The starting design was an antibody Fv that lay across the strands and neighbouring loops of a DUF2283 domain-containing protein from Corynebacterium. All structures here were modelled, and each reported effect reflects a computed assessment of the interface, not a measurement.

Target: MNYRDERKSLRFTFDPEADASYLYLTNEGTAASQTVIDTDHGMVILDHDKHGRILGIEILGATAMLPEEWGLTQQ

Starting design: VH: EVQLVESGGGLVQPGGSLRLSCAASGFTFSEDEMSWVRQAPGKGPEWVANISSDGSTIHYVDSVKGRFTISRDNAKNSLYLQMNSLRAEDTAVYYCARLLGRRTARYYWGQGTLVTVSS VL: DIQMTQSPSSLSASVGDRVTVTCRASEFINVLLNWYQQKPGKAPKVLIYATSRRRSGVPSRFSGSGSGTDFTLTISSLQPEDFATYYCQQFNSLPLTFGQGTKLEIK

Computed backbone of the complex, before any changes:
């Protein structure tokens, strides 16, 4: 079996008023449940469809949680 | 900046029809899910309908299924709600709402348009 | 559907008072709850997201706490601009549901 190194472009959004980002793993589907991962610097919420597939990832406290080179600035 | 402006509300008799419109500006409308949310006098808001960014996925609250139709025109930055077979319990201010993230995220709301259904 | 019950339904208070509004979910929602403020003639606006995270520009006198099914919004020293109706909203599951509101009035 061969390792595969593929590049994907994904939609990423940032709300500077809420300091919240969303990474879309797909533009389709309906979130049926969430997984919450709490940290000292923010929160990650995984949105799942009814089959358990991750549709997207919300990051609360985005300016502290994401790498500085992303250039995010809170309002 | 971001603006959502609803129109088309008014007074209508039970069994009647109305078409609500929402003009959007200040963001890339075609990339966002949109909703209609209503608020009856003296009551909390109630989600009514949601439409995906390309219009392919649509959901309704059970009380309006078969009577209301949500649609969008991404070329005109517009969201619509066709309301048929209106009932007194549909009386509310109807808000156009922009969802940030998936439907579990925060709403950004328009100013609202009043729909009154009475004899 | 997850029912959201707010208490009290209305409240009279004076400028400078500390006020607390509570919200109870009919089932476990973790911290997936927002607070909205609505002034007369205006649409609701998000005040606090995910129980305790204030939006930019929201004064520090507003704070939120809770987990599971029981949540509170606290205003530590009430200001004239804070007289409004406050709603909680869960985002744990569809349909997204709101509390019936707490109207905060001038005494």
């Amino acid at each position: 079996m061969n390792y595969r190194d593929e590049r994907k472009s994904l939609r990423f959004t940032f709300d500077p008023e809420a300091d919240a980002s969303y990474l879309y793993l797909t533009n389709e589907g309906t979130a049926a449940s969430q997984t919450v991962i709490d940290t000292d610097h923010g929160m990650v919420i995984l949105d799942h469809d009814k089959h358990g597939r991750i549709l997207g990832i919300e990051i609360l406290g985005a300016t502290a949680m994401l790498p500085e080179e992303w250039g995010l600035t809170q309002q | 900046e971001v603006q959502l402006v609803e129109s088309g509300g008014g007074l209508v008799q039970p069994g009647g029809s109305l078409r609500l419109s929402c003009a959007a500006s200040g963001f890339t409308f075609s990339e966002d899910e949109m909703s209609w949310v209503r608020q009856a006098p003296g009551k909390g808001p109630e989600w009514v309908a949601n439409i995906s960014s390309d219009g392919s996925t649509i959901h309704y609250v059970d009380s309006v299924k078969g009577r209301f139709t949500i649609s969008r025109d991404n070329a005109k930055n517009s969201l619509y709600l066709q309301m048929n077979s209106l009932r007194a319990e549909d009386t509310a201010v109807y808000y156009c709402a922009r969802l940030l993230g998936r439907r579990t995220a925060r709403y950004y709301w328009g100013q609202g348009t009043l729909v009154t259904v009475s004899s | 559907d997850i029912q959201m019950t707010q208490s009290p339904s209305s409240l009279s208070a004076s400028v400078g008072d500390r006020v607390t509004v509570t919200c109870r979910a009919s089932e476990f929602i973790n911290v997936l709850l927002n607070w909205y403020q609505q002034k007369p003639g205006k649409a609701p606006k998000v005040l606090i997201y995910a129980t305790s995270r204030r939006r930019s520009g929201v004064p520090s006198r507003f704070s939120g706490s809770g987990s599971g099914t029981d949540f509170t919004l606290t205003i530590s020293s009430l200001q004239p601009e804070d007289f409004a109706t406050y709603y909680c909203q869960q985002f744990n599951s569809l349909p997204l549901t709101f509390g019936q509101g707490t109207k905060l009035e001038i005494k």

Numbering runs sequentially along each chain. Binder residues are labelled VH or VL, and unlabelled numbered residues are the target's. In CDR-H3, VH Arg102 rested against Tyr22, Tyr24 and Leu55, while the light chain covered a hydrophobic patch formed by Val36, Met43, Ile45 and Leu60. Salt bridges joined VH Asp32 to Arg11, VH Arg106 to Asp15 and VL Arg55 to Glu17. Each step was made on the best design so far, the incumbent, and compared with it.

Step 1 put phenylalanine in place of both VL Leu32, which touched Gln34, Val36 and Ile45, and the framework residue VL Tyr49, which touched Ala18. Predicted binding was reduced, and the starting design stayed. VL Phe49 still met Ala18, but VL Phe32 lost Gln34, and nearby VL Asn30 left Val36. The larger ring may have fitted CDR-L1 poorly, though either swap could have been responsible.

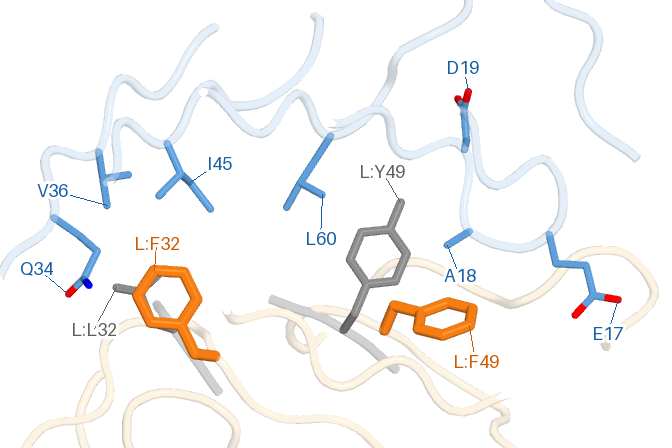
Phenylalanine in place of VL Leu32 and VL Tyr49, with old side chains gray, new ones orange and target residues, including Ala18, Gln34, Val36 and Ile45, blue. Here and below, any dashes link polar atoms that lie close in one sampled model; the text counts only contacts that most of the models share.

Step 2 combined methionine in place of VH Glu31, whose backbone hydrogen-bonded to Arg11, with arginine in place of VH Leu100, which grazed Asp15. Predicted binding was essentially unchanged, so neither was kept. Methionine retained the backbone bond and leaned on Arg11, while arginine met Asp15 and bonded to the Phe14 backbone. The added contacts brought no evident net benefit.

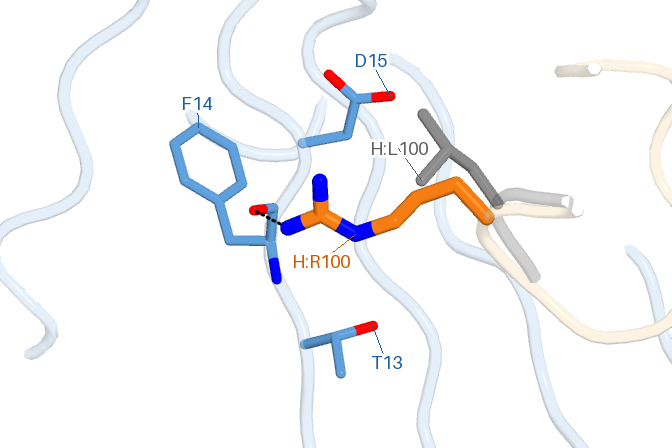
Arginine in place of VH Leu100, beside target Thr13, Phe14 and Asp15.

Step 3 tried arginine in place of VL Ser56, a CDR-L2 residue that touched Glu17 and Gln75 and hydrogen-bonded to their backbones. The swap was predicted to strengthen binding, and this design became the incumbent. Arginine preserved the backbone bond to Glu17, added a salt bridge to it and engaged Gln74 instead of Gln75. Elsewhere, the VL Phe91 backbone gained a bond to Gln34. Pairing a long, positive side chain with the acidic loop probably explained the gain.

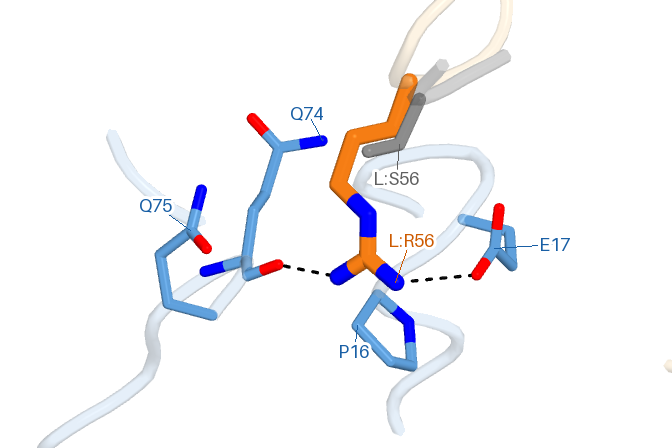
Arginine in place of VL Ser56, with target Glu17, Gln74 and Gln75.

Step 4 placed isoleucine in place of VL Arg55, Glu17's other salt-bridge partner, and leucine in place of VL Phe91, which contacted Gln34 and Ile45. Predicted binding stayed about level, and the incumbent remained. Isoleucine lay against Glu17 and Ala18, while leucine only brushed Gln34. The lost salt bridge may have been dispensable with VL Arg56 present, or new hydrogen bonds from VH Arg102 may have compensated.

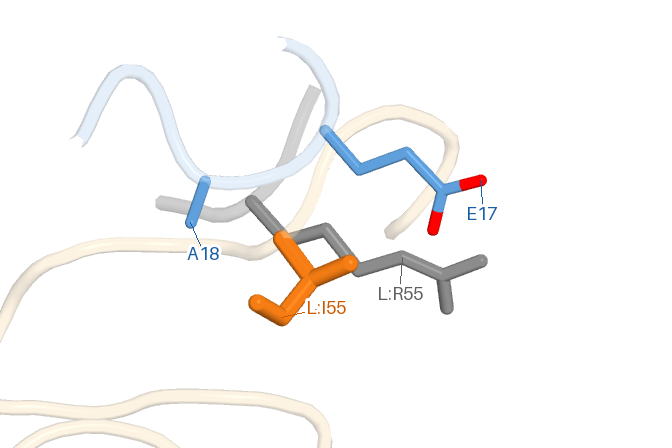
Isoleucine in place of VL Arg55, beside target Glu17 and Ala18.

Step 5 introduced glutamate in place of VL Leu94, in CDR-L3, which scarcely reached Thr30. The variant was predicted to bind more weakly and was dropped. Glutamate made fuller contact with Thr30, but VH His59 lost that residue and VH Arg102 lost Leu55. Disturbing these contacts may have outweighed gains elsewhere.

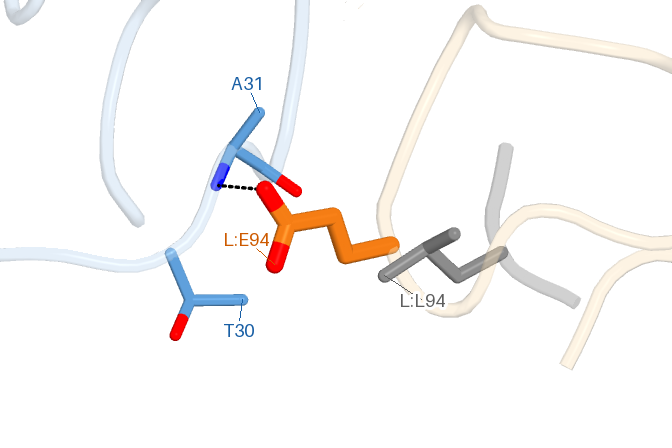
Glutamate in place of VL Leu94, near target Thr30 and Ala31.

Step 6 put isoleucine in place of VL Asn30, which rested on Val36. Predicted binding was reduced. Isoleucine also touched Val36, so its greater hydrophobicity brought no new partner. Other contacts were gained at Asp15 and lost at Thr30 and Gln34, leaving no clear explanation.

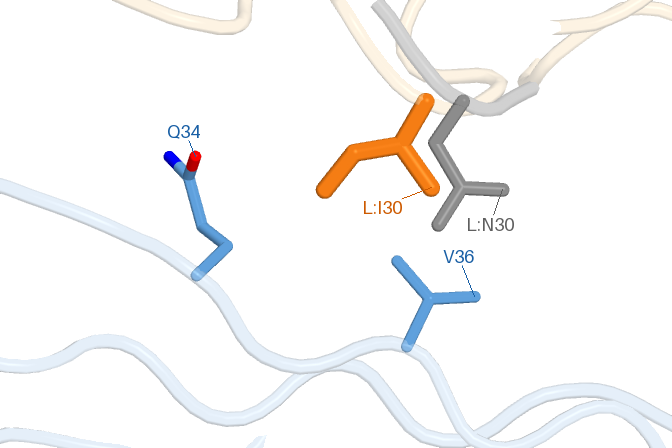
Isoleucine in place of VL Asn30, with target Gln34 and Val36.

Step 7 tested histidine in place of VH Arg102, which lay against Tyr22, Tyr24 and Leu55 and bonded to the backbones of Thr26, Glu28 and Gly29. There was little change in predicted binding, and arginine stayed. Histidine met the same tyrosines and leucine and bonded to the Thr26 and Leu55 backbones. This suggested that filling the site and offering hydrogen bonds mattered more than a full positive charge.

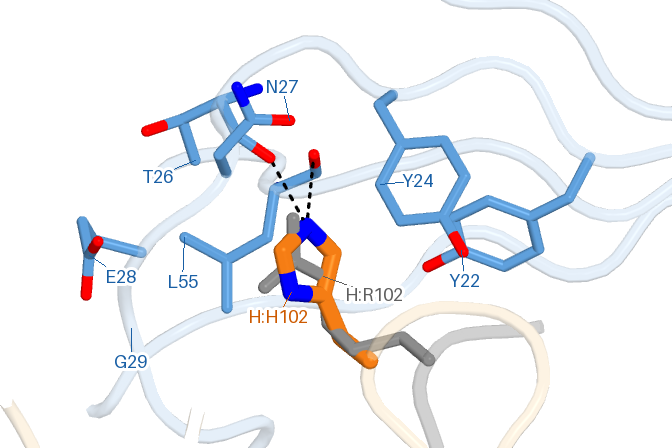
Histidine in place of VH Arg102, among target Tyr22, Tyr24, Thr26 and Leu55.

Step 8 set threonine in place of VL Arg56, which paired with Glu17 and bonded to the Gln74 backbone. This was predicted to weaken binding. Threonine kept the backbone bond to Glu17 and touched Gln75, much as serine had. Losing the salt bridge and the reach to Gln74 was the likely cost.

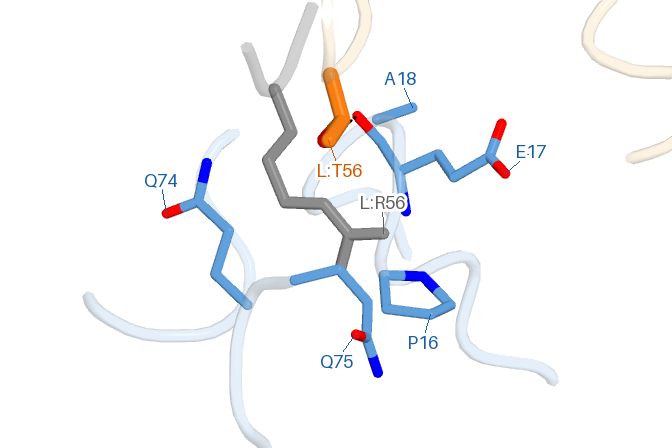
Threonine in place of VL Arg56, with target Glu17, Gln74 and Gln75.

Step 9 paired phenylalanine in place of VH Leu100, at the edge of Asp15, with isoleucine in place of VL Tyr49, on Ala18. Predicted binding was about the same, and neither swap went forward. The ring spread over Thr13, Asp15, Ala20, Ser21, Tyr22 and Glu58, and isoleucine kept Ala18. However, VH Arg102 no longer rested on Tyr24, nor VH Thr104 on Glu58, so CDR-H3 may simply have traded contacts.

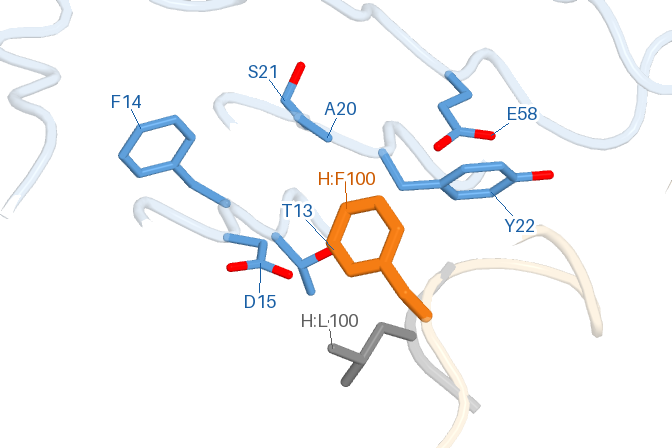
Phenylalanine in place of VH Leu100, among target Thr13, Asp15, Ala20, Tyr22 and Glu58.

Step 10 tried asparagine in place of VL Leu32, which in the incumbent touched Gln34 and Val36. Predicted binding was greatly reduced. Asparagine hydrogen-bonded to Gln34 but gave up Val36. A polar bond was apparently a poor substitute for nonpolar cover on this strand.

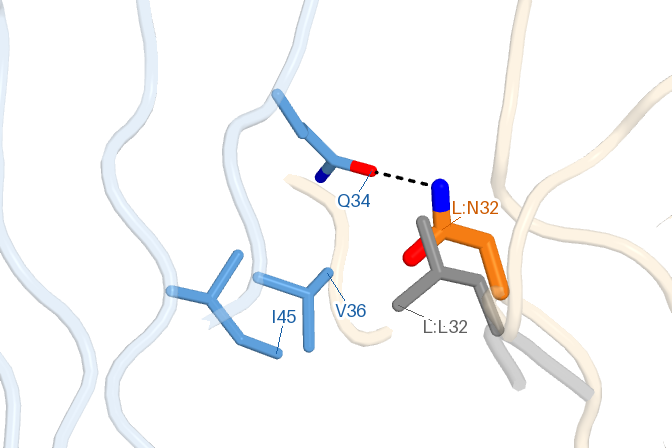
Asparagine in place of VL Leu32, with target Gln34, Val36 and Ile45.

Step 11 put isoleucine in place of VL Arg56, the partner of Glu17 and Gln74. The design was predicted to bind more weakly. Isoleucine still touched Glu17 and held the backbone bond, but lacked the salt bridge and the Gln74 contact. As with serine and threonine, a shorter, uncharged side chain seemed less suited to this site.

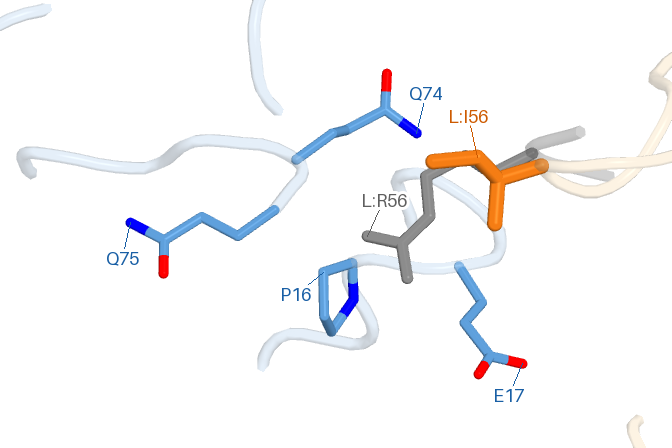
Isoleucine in place of VL Arg56, near target Pro16, Glu17 and Gln74.

Step 12 introduced valine in place of VL Arg53, which lay against Leu60. The swap was predicted to weaken binding. Valine hardly reached Leu60, and VL Arg55 lost its salt bridge to Glu17. Arginine had probably served here through its length, since its partner was uncharged.

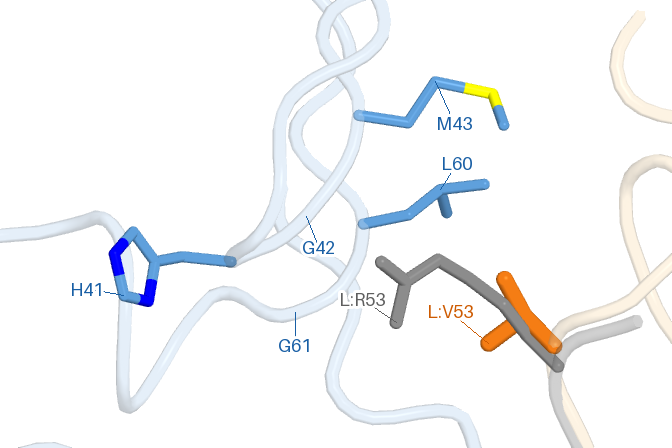
Valine in place of VL Arg53, with target Gly42, Met43 and Leu60.

Step 13 tested serine in place of VL Leu32, on Gln34 and Val36. Predicted binding fell sharply. Like asparagine, serine bonded to Gln34 and lost Val36, and this time VL Asn30 lost Val36 too. A new salt bridge from VH Arg103 to Asp47 did not make up the difference. Both polar swaps thus pointed to a need for hydrophobic contact here.

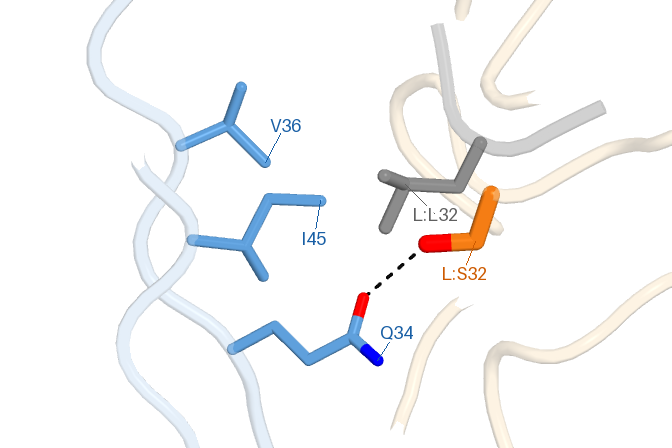
Serine in place of VL Leu32, beside target Gln34, Val36 and Ile45.

Step 14 combined serine in place of VH Thr57, which skimmed Thr30, with leucine in place of VH Arg103, which touched Ala31 and bonded to its backbone. Predicted binding was improved, and both swaps joined VL Arg56 in the incumbent. Serine remained peripheral. Leucine rested on Ala31 and Gln34, its backbone bonded to Gln34 and Asp47, and the VH Gly101 backbone gained a bond to Tyr24. Better seating of CDR-H3 was a plausible cause, although the swaps were not tested separately.

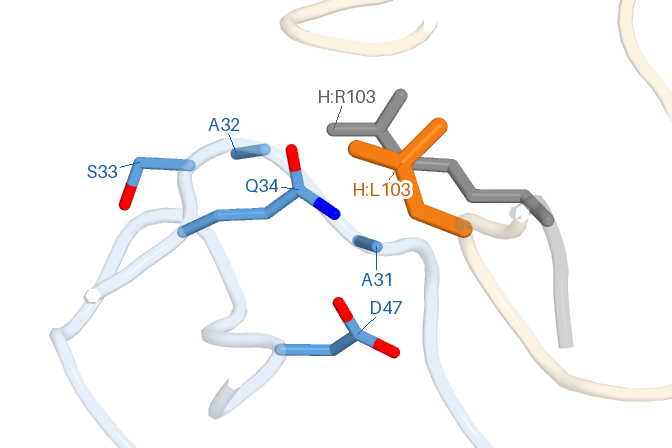
Leucine in place of VH Arg103, with target Ala31, Gln34 and Asp47.

Step 15 put lysine in place of VH Thr104, which hydrogen-bonded to Glu58, and phenylalanine in place of VL Arg53, on Leu60. Together they were predicted to weaken binding, and the incumbent stood. The ring contacted Gly42, Met43 and Leu60, but lysine left Glu58 and only grazed Ala31 and Gln34. VH Gly101 also lost its bond to Tyr24. The missing hydrogen bonds may have outweighed the ring's contacts, but neither swap could be blamed alone.

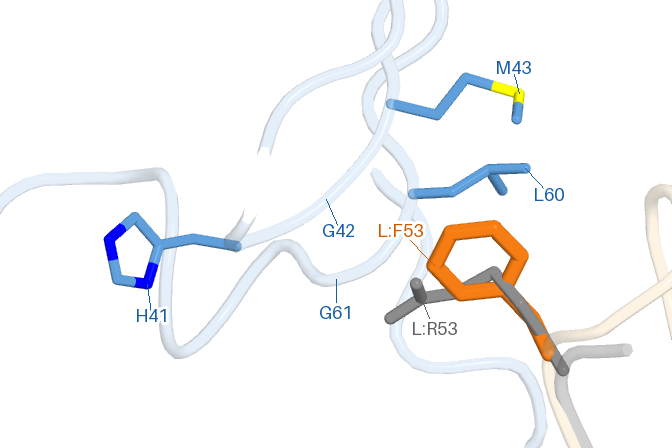
Phenylalanine in place of VL Arg53, near target Gly42, Met43 and Leu60.

Step 16 tried lysine in place of VH Gly101, whose backbone bonded to Tyr24. Predicted binding was reduced. Lysine formed salt bridges with Asp47 and Glu58, yet the Tyr24 bond disappeared and VH Arg102 lost contacts with Tyr22, Tyr24 and Asn27. Glycine probably allowed a close fit of the loop that a long side chain disrupted.

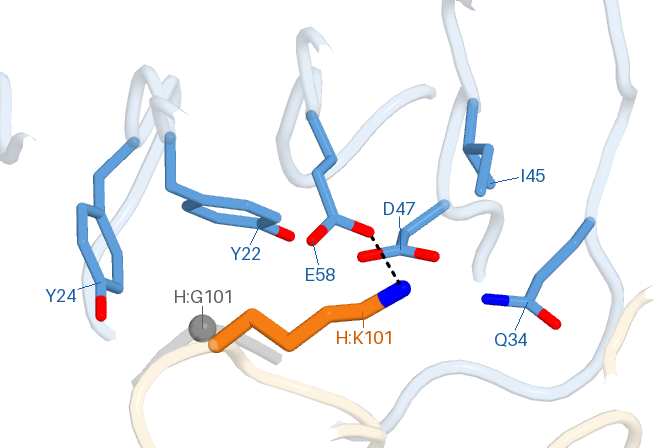
Lysine in place of VH Gly101, among target Tyr22, Tyr24, Asp47 and Glu58.

Step 17 paired serine in place of VH Leu103, which touched Ala31 and Gln34, with lysine in place of VH Thr104, bonded to Glu58. The variant was predicted to bind more tightly and became the incumbent. Serine kept the backbone bonds to Gln34 and Asp47, added a side-chain bond to Asp47 and settled against Ile45 and Glu58. Lysine merely brushed Thr30, while VH Ser53 and VH Asp54 in CDR-H2 gained contacts with Glu28. The small hydroxyl side chain may have let CDR-H3 sit closer, and lysine may have complemented the acidic surface, but their contributions were not separated.

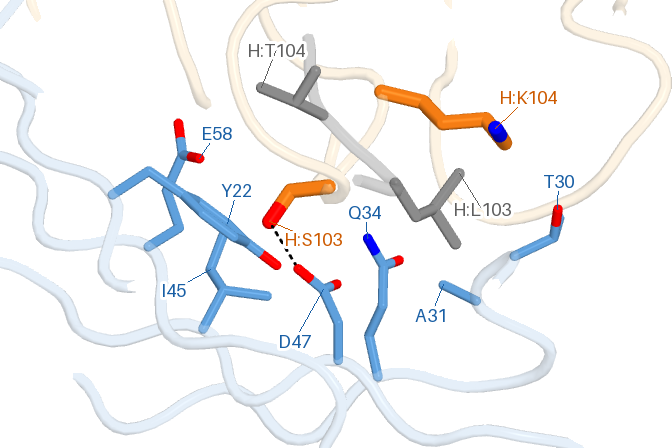
Serine in place of VH Leu103 and lysine in place of VH Thr104, with target Thr30, Gln34, Ile45, Asp47 and Glu58.

That design was the best overall, carrying VH Ser57, VH Ser103, VH Lys104 and VL Arg56. Its interface was modelled with confidence, and its predicted binding was greatly improved over the start.

Final design: VH: EVQLVESGGGLVQPGGSLRLSCAASGFTFSEDEMSWVRQAPGKGPEWVANISSDGSSIHYVDSVKGRFTISRDNAKNSLYLQMNSLRAEDTAVYYCARLLGRSKARYYWGQGTLVTVSS VL: DIQMTQSPSSLSASVGDRVTVTCRASEFINVLLNWYQQKPGKAPKVLIYATSRRRRGVPSRFSGSGSGTDFTLTISSLQPEDFATYYCQQFNSLPLTFGQGTKLEIK

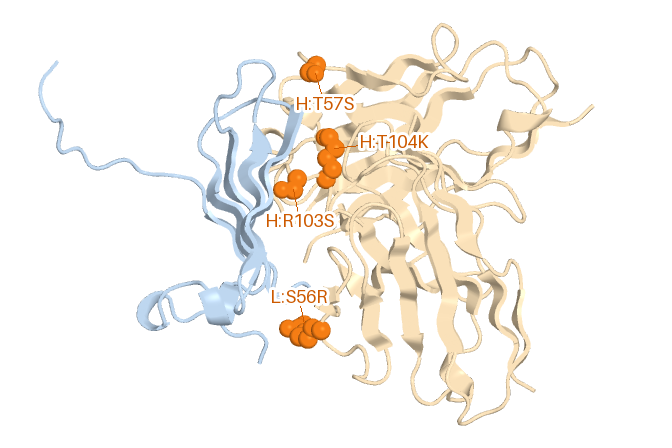
The whole final complex, with the target pale blue, the binder pale orange and side chains that differ from the start as orange spheres.

On the light-chain side, the predictions favored nonpolar cover for the target's strands and positive charge for its acidic loop. The clearest preferences were leucine at VL 32, against Val36, and arginine at VL 56, reaching Glu17 and Gln74. At VL 53, long arginine suited Leu60 better than short valine. The salt bridges from VH Asp32 to Arg11 and VH Arg106 to Asp15 appeared in both the starting and final designs, but were never tested by a swap.

In CDR-H3, the predictions favored glycine at VH 101, arginine or histidine at VH 102 against Tyr22, Tyr24 and Leu55, and serine at VH 103 beside Asp47, in combination with lysine at VH 104. They argued most strongly against small polar residues at VL 32, and also against shorter neutral ones at VL 56, isoleucine at VL 30, glutamate at VL 94 and lysine at VH 101. Extra contacts, even salt bridges, brought no predicted gain when VH Arg102 lost its hold on Tyr24 or Leu55.